# Side-chain requirements of a nanobody directed at a RelE/ParE family toxin

An aspartate projecting from a helix marked the site studied on the target, a RelE/ParE family toxin from a type II toxin-antitoxin system. Its carboxylate offered a hydrogen-bonding partner beside a patch of nonpolar side chains.

Target sequence: MIKNFADTETERLFATGKSRRLPPDILRRVVKRLTQLDAATMVEDLRIPPSNRLEPLGGNRSGQWSVRINDQWRLCFRFVGGDALDVEIVDYH

Starting nanobody (VHH) sequence: QLQLVESGGGLVQAGGSLRLSCTASGSYFGIGWFRQGPGKEREFVASITVSIGTTYYVDSVKGRFTISRDNAKNTLYLQMNSLKSEDTAVYYCAAFTLSEDGVETHWGKGTRVTVSS

This is the structural model for those sequences.
């Protein structure tokens, strides 16, 4: 279950269906990934489908996970005890 | 096709309670309530996700309003307690859907709530 967001626009999209900053062409995929994350009980649930490309992050984001939105954007989060924390959409150019 | 039908609006005294209903058919990832007060823009009130029922509220209604959903009846509820004159508005049911072009909001026709002092 998603417990909190690190990004106000990501939370606004999931809660209200609206976003002002995110590109319109990714909103469908973003909502789909958020819905999967909200339903997940363990982080490994997100390995399916393989197109999610679930991976642990390193460096400045050590302790986080990501799933792929497209070649540019990722959903990043911490996963603790069945909950997703600090959920945000990140530009990975 | 997505169809949204609200009911339960009316006149109520301050401190009183009302329960709004929205019958919703079709496919959506979230559903909720917005309201538009006199001379104001439409504002978010509360929503619930379809997946596991995560709820969201605007701060001004936390502790007073409760959103819930009955899946067997395809019905969304908003229980409004401790009503204030500031809660006077037209309340709209809204469903959030995925389209091929992105995210789309579908609106009901609204139900009027008037809170008298």
């Amino acid at each position: 279950m998603i417990k909190n967001f690190a990004d106000t626009e990501t939370e606004r999209l999931f809660a209200t269906g609206k976003s002002r900053r995110l590109p319109p062409d990714i909103l469908r995929r973003v909502v789909k990934r958020l819905t999967q994350l909200d339903a997940a009980t363990m982080v490994e649930d997100l390995r399916i489908p393989p197109s999610n490309r679930l991976e642990p992050l390193g460096g400045n984001r050590s302790g986080q996970w990501s799933v792929r939105i497209n070649d540019q954007w990722r959903l990043c989060f911490r996963f603790v005890g069945g909950d997703a924390l600090d959920v945000e959409i990140v530009d990975y150019h | 096709q997505l169809q949204l039908v609200e009911s339960g609006g009316g006149l109520v005294q301050a401190g009183g309670s009302l329960r709004l209903s929205c019958t919703a058919s079709g496919s959506y990832f979230g559903i909720g309530w917005f309201r538009q007060g006199p001379g104001k823009e439409r504002e978010f009130v509360a929503s619930i996700t379809v997946s596991i029922g995560t709820t969201y509220y605007v701060d001004s209604v936390k502790g007073r309003f409760t959103i819930s959903r009955d899946n067997a009846k395809n019905t969304l509820y908003l229980q409004m307690n401790s009503l204030k004159s500031e809660d006077t508005a037209v309340y709209y049911c809204a469903a959030f859907t995925l389209s091929e072009d992105g995210v789309e909001t579908h609106w009901g026709k609204g139900t009027r709530v008037t809170v008298s002092s």

Every structure, gain, loss and neutral result described here was computed rather than measured.

In the starting model, binder Thr49, Ser51 and Thr54 hydrogen-bonded to that aspartate, target Asp38. Binder Phe34, Phe44 and Phe96 gathered around target Thr16, while binder Phe29 and Leu98 lay against target Val31. Each mutant was made from, and compared with, the best design so far, termed the reference.

## 1. F96N

F96N came out behind the starting design in the prediction. Binder Phe96 had rested on target Thr16 and Gly17, where a helix gives way to a loop. The mutant could not be placed with confidence, so the loss of a flat nonpolar cover was only an inferred cause.

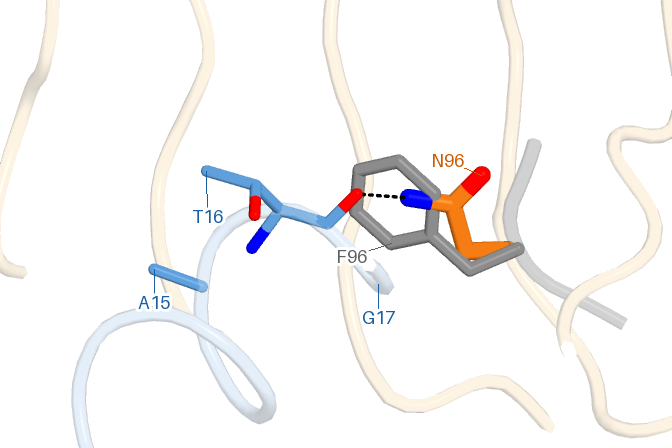
F96N beside target Ala15, Thr16 and Gly17, with the old side chain gray, the new one orange and target residues blue. In every panel, a dashed line is a polar contact in that particular model; a bond that most other predictions lack is treated as absent in the text.

## 2. L98F

L98F was predicted to diminish binding. Binder Leu98 had contacted the helical target residues Arg28 and Val31. No reliable pose emerged with phenylalanine, whose rigid ring may have fitted poorly despite being hydrophobic.

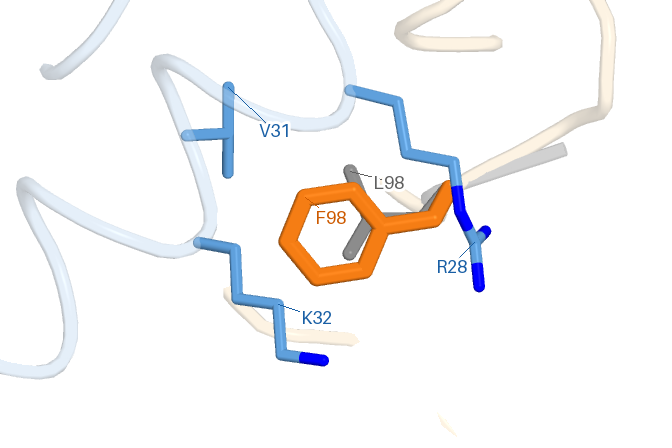
L98F laid onto the earlier pose, with target Arg28, Val31 and Lys32.

## 3. F96I

With F96I, the modelled interface deteriorated. The mutant's placement was uncertain, but hydrophobicity alone seemed insufficient: branched isoleucine lacks the broad face that phenylalanine had presented to target Thr16 and Gly17.

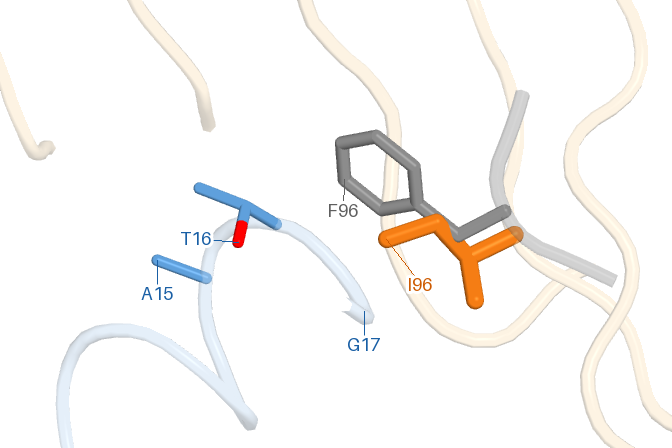
F96I beside target Ala15, Thr16 and Gly17.

## 4. L98D

The modelled interaction got weaker with L98D. Aspartate might in principle have paired with target Arg28, but no dependable structure supported this. A short, charged group was probably a poor substitute for leucine against target Val31.

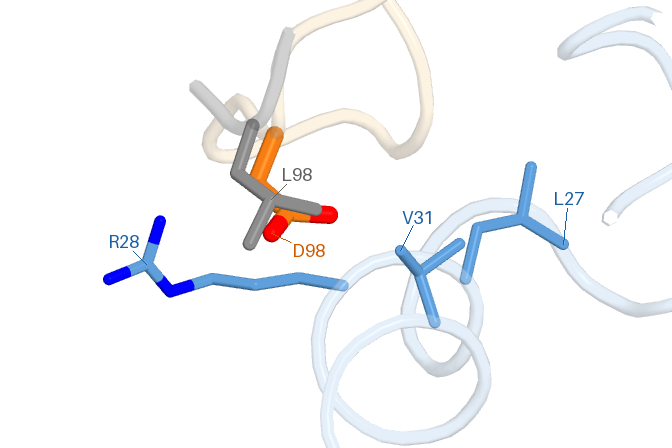
L98D superimposed on the earlier pose, with target Leu27, Arg28 and Val31.

## 5. F96S

F96S was predicted to destabilize the complex. Its binding geometry remained unresolved. Serine, small and polar, presumably left bare much of the surface that the ring had covered on target Thr16 and Gly17.

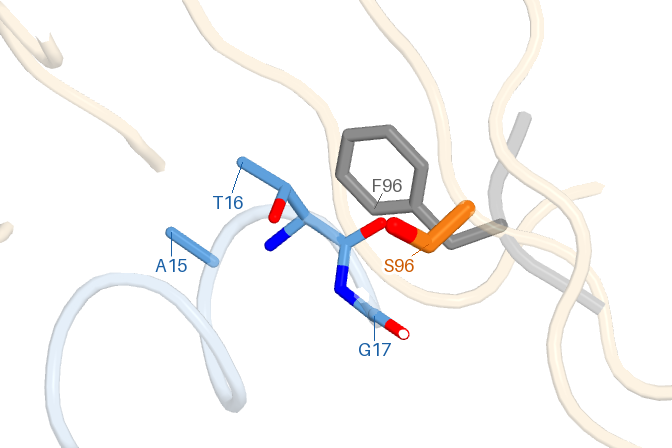
F96S near target Ala15, Thr16 and Gly17.

## 6. S47I

The prediction put S47I behind the reference, which was still the starting design. Binder Ser47 had hydrogen-bonded to the backbone of target Ala15. Isoleucine removes the hydroxyl and adds bulk, and without a trustworthy pose either remained a plausible cause.

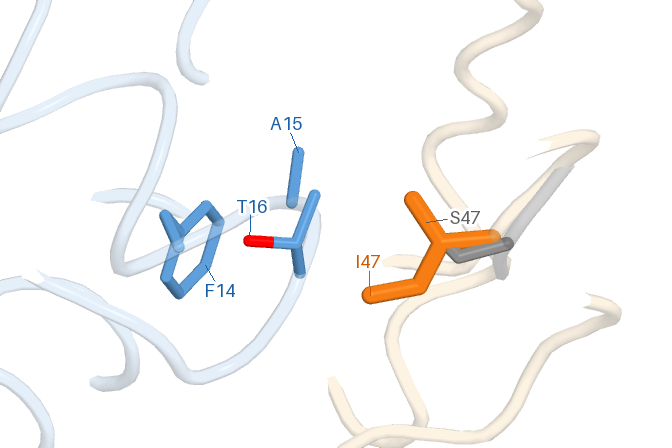
S47I laid onto the earlier pose, with target Phe14, Ala15 and Thr16.

## 7. I52G

I52G greatly improved the modelled interface, and this mutant became the reference. Binder Ile52 had leaned on target Met1 and Asp38, whereas glycine made no persistent contact. Elsewhere, binder Phe29 reached target Phe14 and binder Leu98 reached target Lys32, although binder Tyr56 left Phe14. Removing the side chain may have relieved crowding or freed the loop, letting the nanobody settle more favorably.

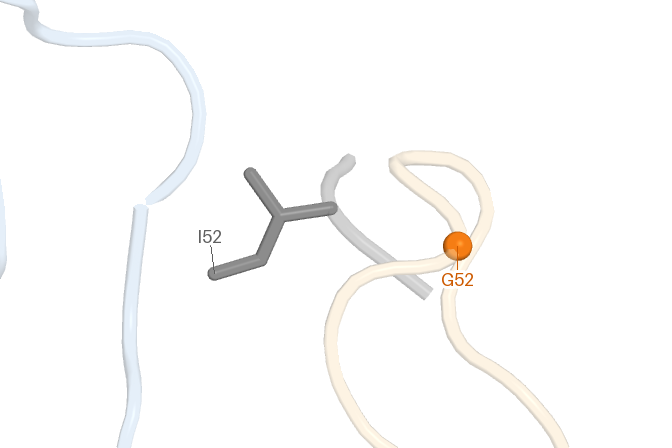
I52G, with the old binder laid onto the new pose and no target residue near enough to be drawn.

## 8. T54S

T54S was predicted to boost binding and was carried forward. In the new reference, binder Thr54 hydrogen-bonded to the backbone of target Ile2. Serine kept that bond and also bonded to target Asp38, against which binder Ser51 now packed. Losing the methyl group probably gave the hydroxyl more freedom to orient between its partners.

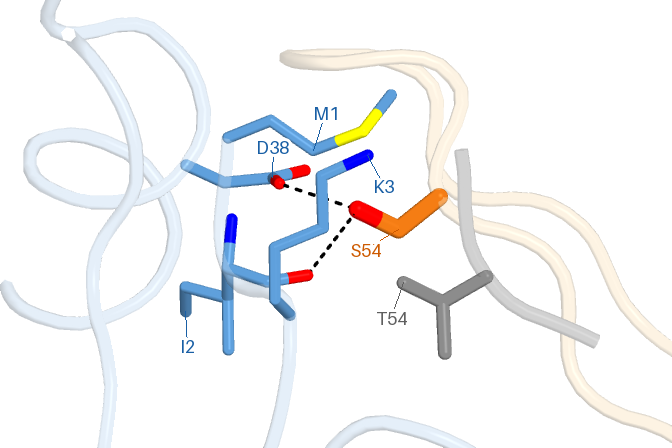
T54S with target Met1, Ile2, Lys3 and Asp38.

## 9. F29I

F29I came out far behind I52G/T54S in the prediction. Binder Phe29 had bridged target Phe14 and Val31, but isoleucine only grazed Val31, and binder Ser51 lost target Thr35. New contacts elsewhere, including binder Tyr56 with target Phe14, apparently could not compensate for the shorter reach.

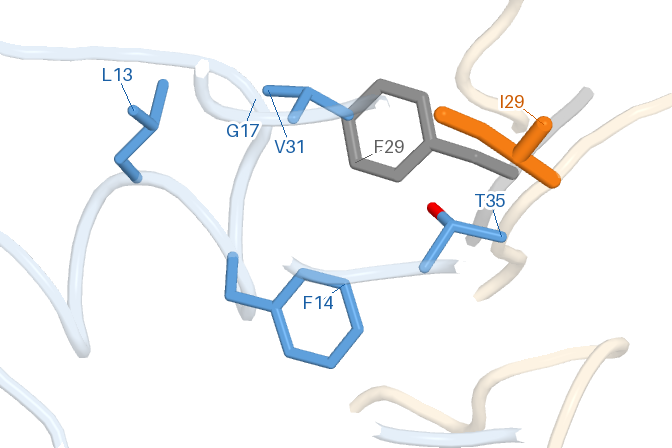
F29I among target Phe14, Val31 and Thr35.

## 10. S51Y

S51Y left predicted binding essentially unchanged and was not retained. Binder Ser51 had touched target Thr35 and Asp38 and hydrogen-bonded to the latter, whereas tyrosine merely brushed target Ala39. Binder Phe34 gained contact with target Thr16. That gain, or the other hydroxyls around the aspartate, may have made the serine dispensable.

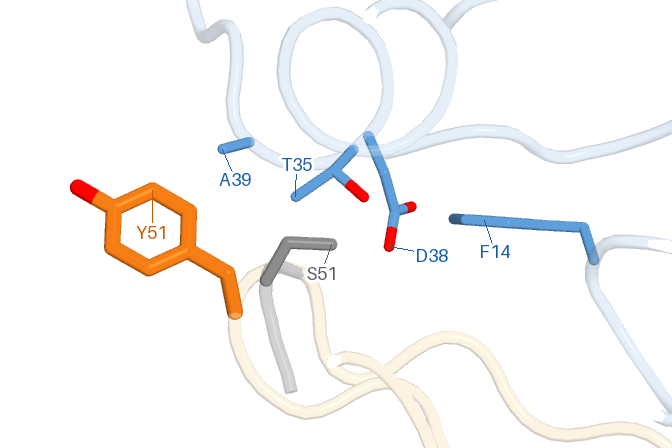
S51Y with target Phe14, Thr35, Asp38 and Ala39.

## 11. T105Q

The modelled interaction got stronger with T105Q, which joined the reference. Binder Thr105 had scarcely reached target Thr16 and Gly17. Glutamine hydrogen-bonded to the Thr16 backbone and lay along the target loop at Gly17 and Lys18, suggesting that its extra length brought a polar group within bonding range.

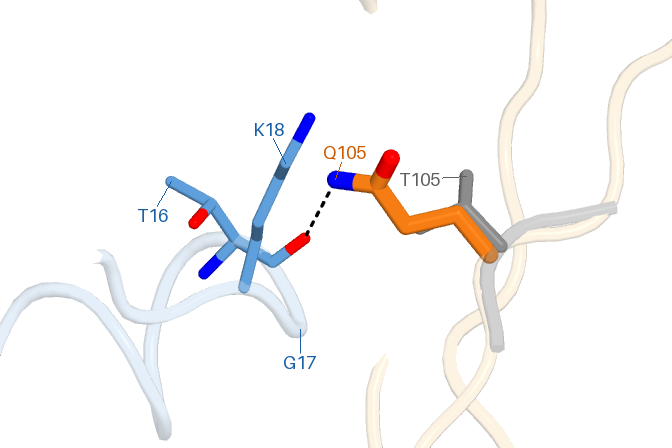
T105Q beside target Thr16, Gly17 and Lys18.

## 12. G52F

G52F was predicted to destabilize the complex severely. In the current reference, the backbone of binder Gly52 hydrogen-bonded to target Asp38. Phenylalanine contacted target Met1, Asp38 and Ala39 but forfeited that bond, while binder Ser54 lost its bond to target Ile2 and binder Ser51 left target Thr35. As with isoleucine, bulk here seemed to cost more than its contacts returned.

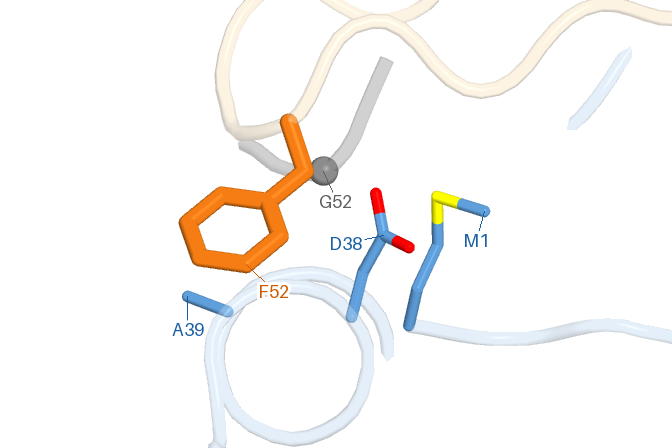
G52F with target Met1, Asp38 and Ala39.

## 13. F96N

Repeated on the current reference, F96N made the modelled interaction much weaker. Binder Phe96 had spanned target Ala15, Thr16 and Gly17, of which asparagine kept only Gly17. Binder Val103 also lost target Leu13 and Leu27, and binder Gln105 lost Gly17, implying that the ring helped position its neighbors.

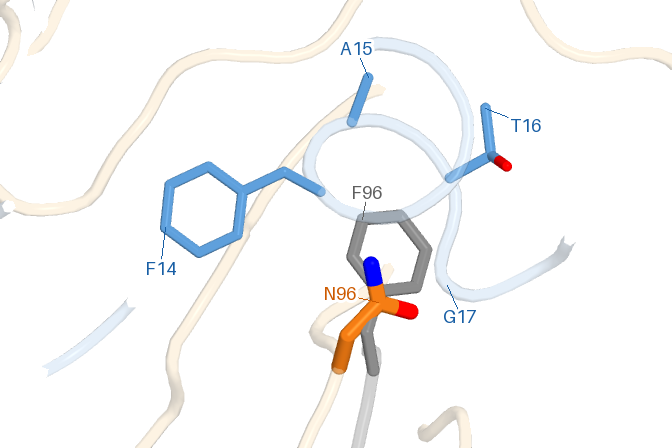
F96N near target Phe14, Ala15, Thr16 and Gly17.

## 14. F29K

The modelled interface deteriorated sharply with F29K. Lysine retained target Val31 but not Phe14, and losses elsewhere included the bond from binder Ser54 to target Asp38. A flexible, charged chain appeared unable to replace a ring in this nonpolar patch.

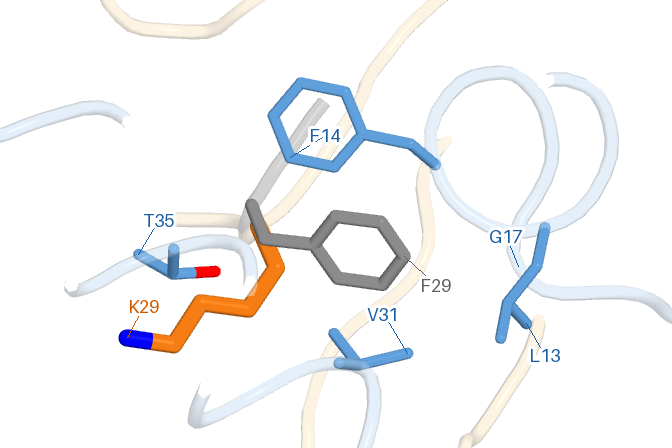
F29K among target Phe14, Val31 and Thr35.

## 15. L98I

L98I came out about level in the prediction, so leucine stayed. Both residues contacted target Arg28, Val31 and Lys32. This helix face, where arginine and lysine offer hydrocarbon stems, seemed tolerant of altered branching.

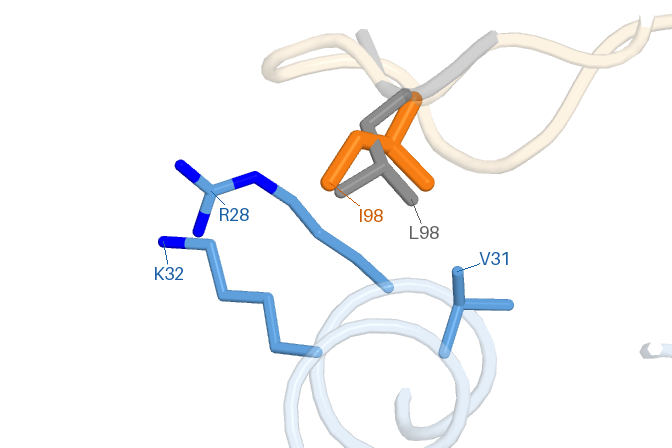
L98I beside target Arg28, Val31 and Lys32.

## 16. Y56I

Y56I was predicted to diminish binding greatly. Binder Tyr56 had touched target Phe5, Glu11 and Ala15, and isoleucine no longer reached Phe5. Binder Thr49 and Gly52 also lost their hydrogen bonds to target Asp38, although the backbone of binder Ser51 gained one. The tyrosine may therefore have helped align the adjoining loop.

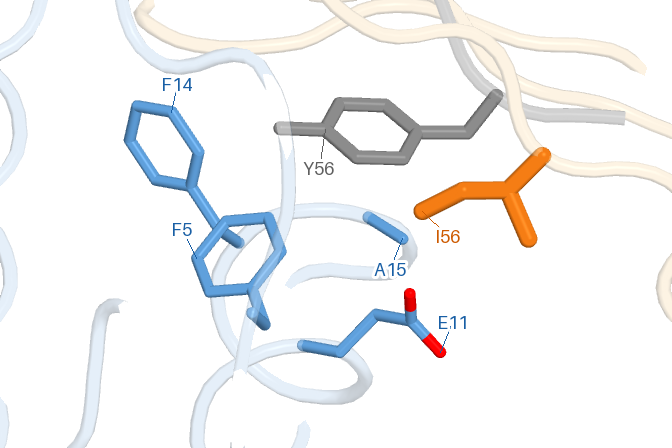
Y56I with target Phe5, Glu11, Phe14 and Ala15.

## 17. F29L

With F29L, the modelled interaction became far weaker. Leucine lost target Phe14 and only skimmed Val31 and Thr35. Binder Tyr56 picked up Phe14, but binder Phe96, Val103 and Gln105 each lost packing. Together with isoleucine and lysine, this pointed to a need for the ring's shape and reach.

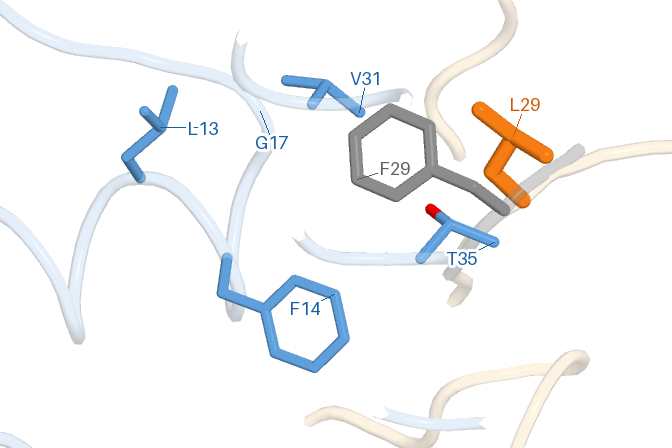
F29L among target Phe14, Val31 and Thr35.

## 18. S47L

S47L fell far behind the reference in the prediction. No convincing pose was obtained, but leucine, like isoleucine, lacks the hydroxyl that had bonded to the backbone of target Ala15. Both results suggested a confined position suited to a small polar residue.

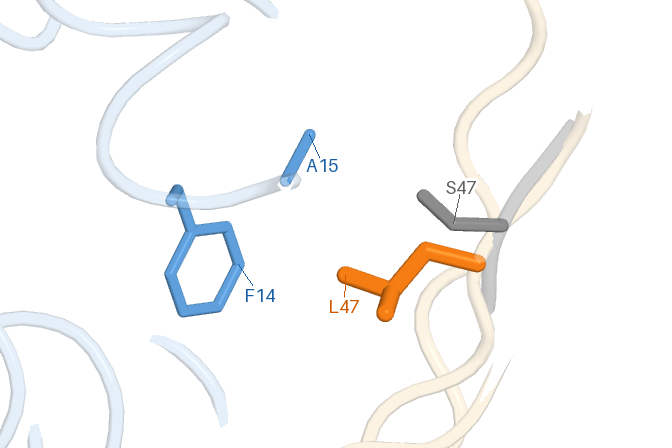
S47L near target Phe14 and Ala15.

## 19. L98M

The modelled interface neither improved nor deteriorated appreciably with L98M, and the reference stood. Methionine preserved the contacts with target Arg28, Val31 and Lys32, consistent with a preference for medium-sized, nonaromatic hydrophobic residues.

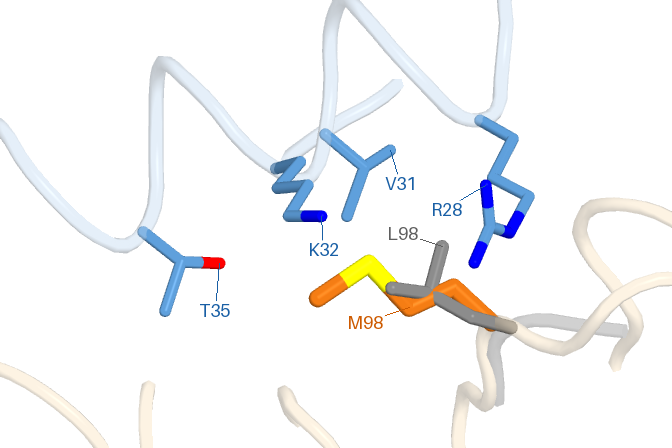
L98M beside target Arg28, Val31, Lys32 and Thr35.

## The best design and the preferences of the site

The best design was I52G/T54S/T105Q, which came out far ahead of the start in the prediction and had a confidently modelled interface.

Final sequence: QLQLVESGGGLVQAGGSLRLSCTASGSYFGIGWFRQGPGKEREFVASITVSGGSTYYVDSVKGRFTISRDNAKNTLYLQMNSLKSEDTAVYYCAAFTLSEDGVEQHWGKGTRVTVSS

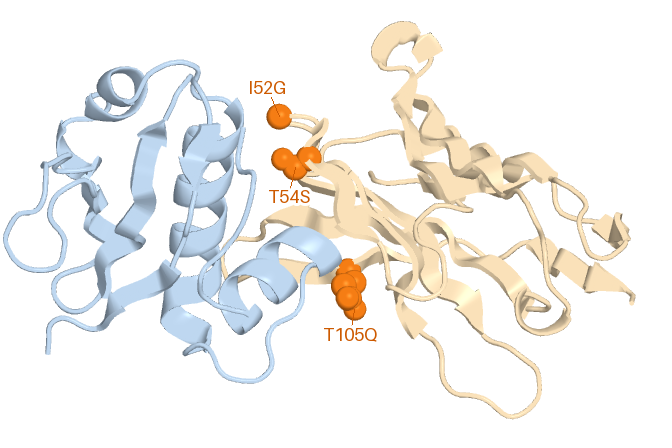
The final complex, with the target pale blue, the binder pale orange and side chains differing from the start as orange spheres.

The predictions favored aromatic residues at the core of the binder's interface: Phe29 across target Phe14 and Val31, Phe96 over target Ala15 to Gly17, and Tyr56 against target Phe5, Glu11 and Ala15. Every replacement tried at these positions was unfavorable, although no other aromatic was tested. Binder position 98 accepted leucine, isoleucine or methionine, whereas phenylalanine and aspartate, tried only on the starting design, were disfavored.

Around target Asp38, the predictions favored small binder residues, particularly Gly52 and Ser54 alongside the unvaried Thr49, while position 51 tolerated tyrosine. The target backbone at Ala15 and Thr16 was best met by polar side chains of suitable length, the binder's short Ser47 and longer Gln105. The main changes to avoid were added bulk at binder positions 47 and 52 and the loss of a ring at 29, 56 or 96.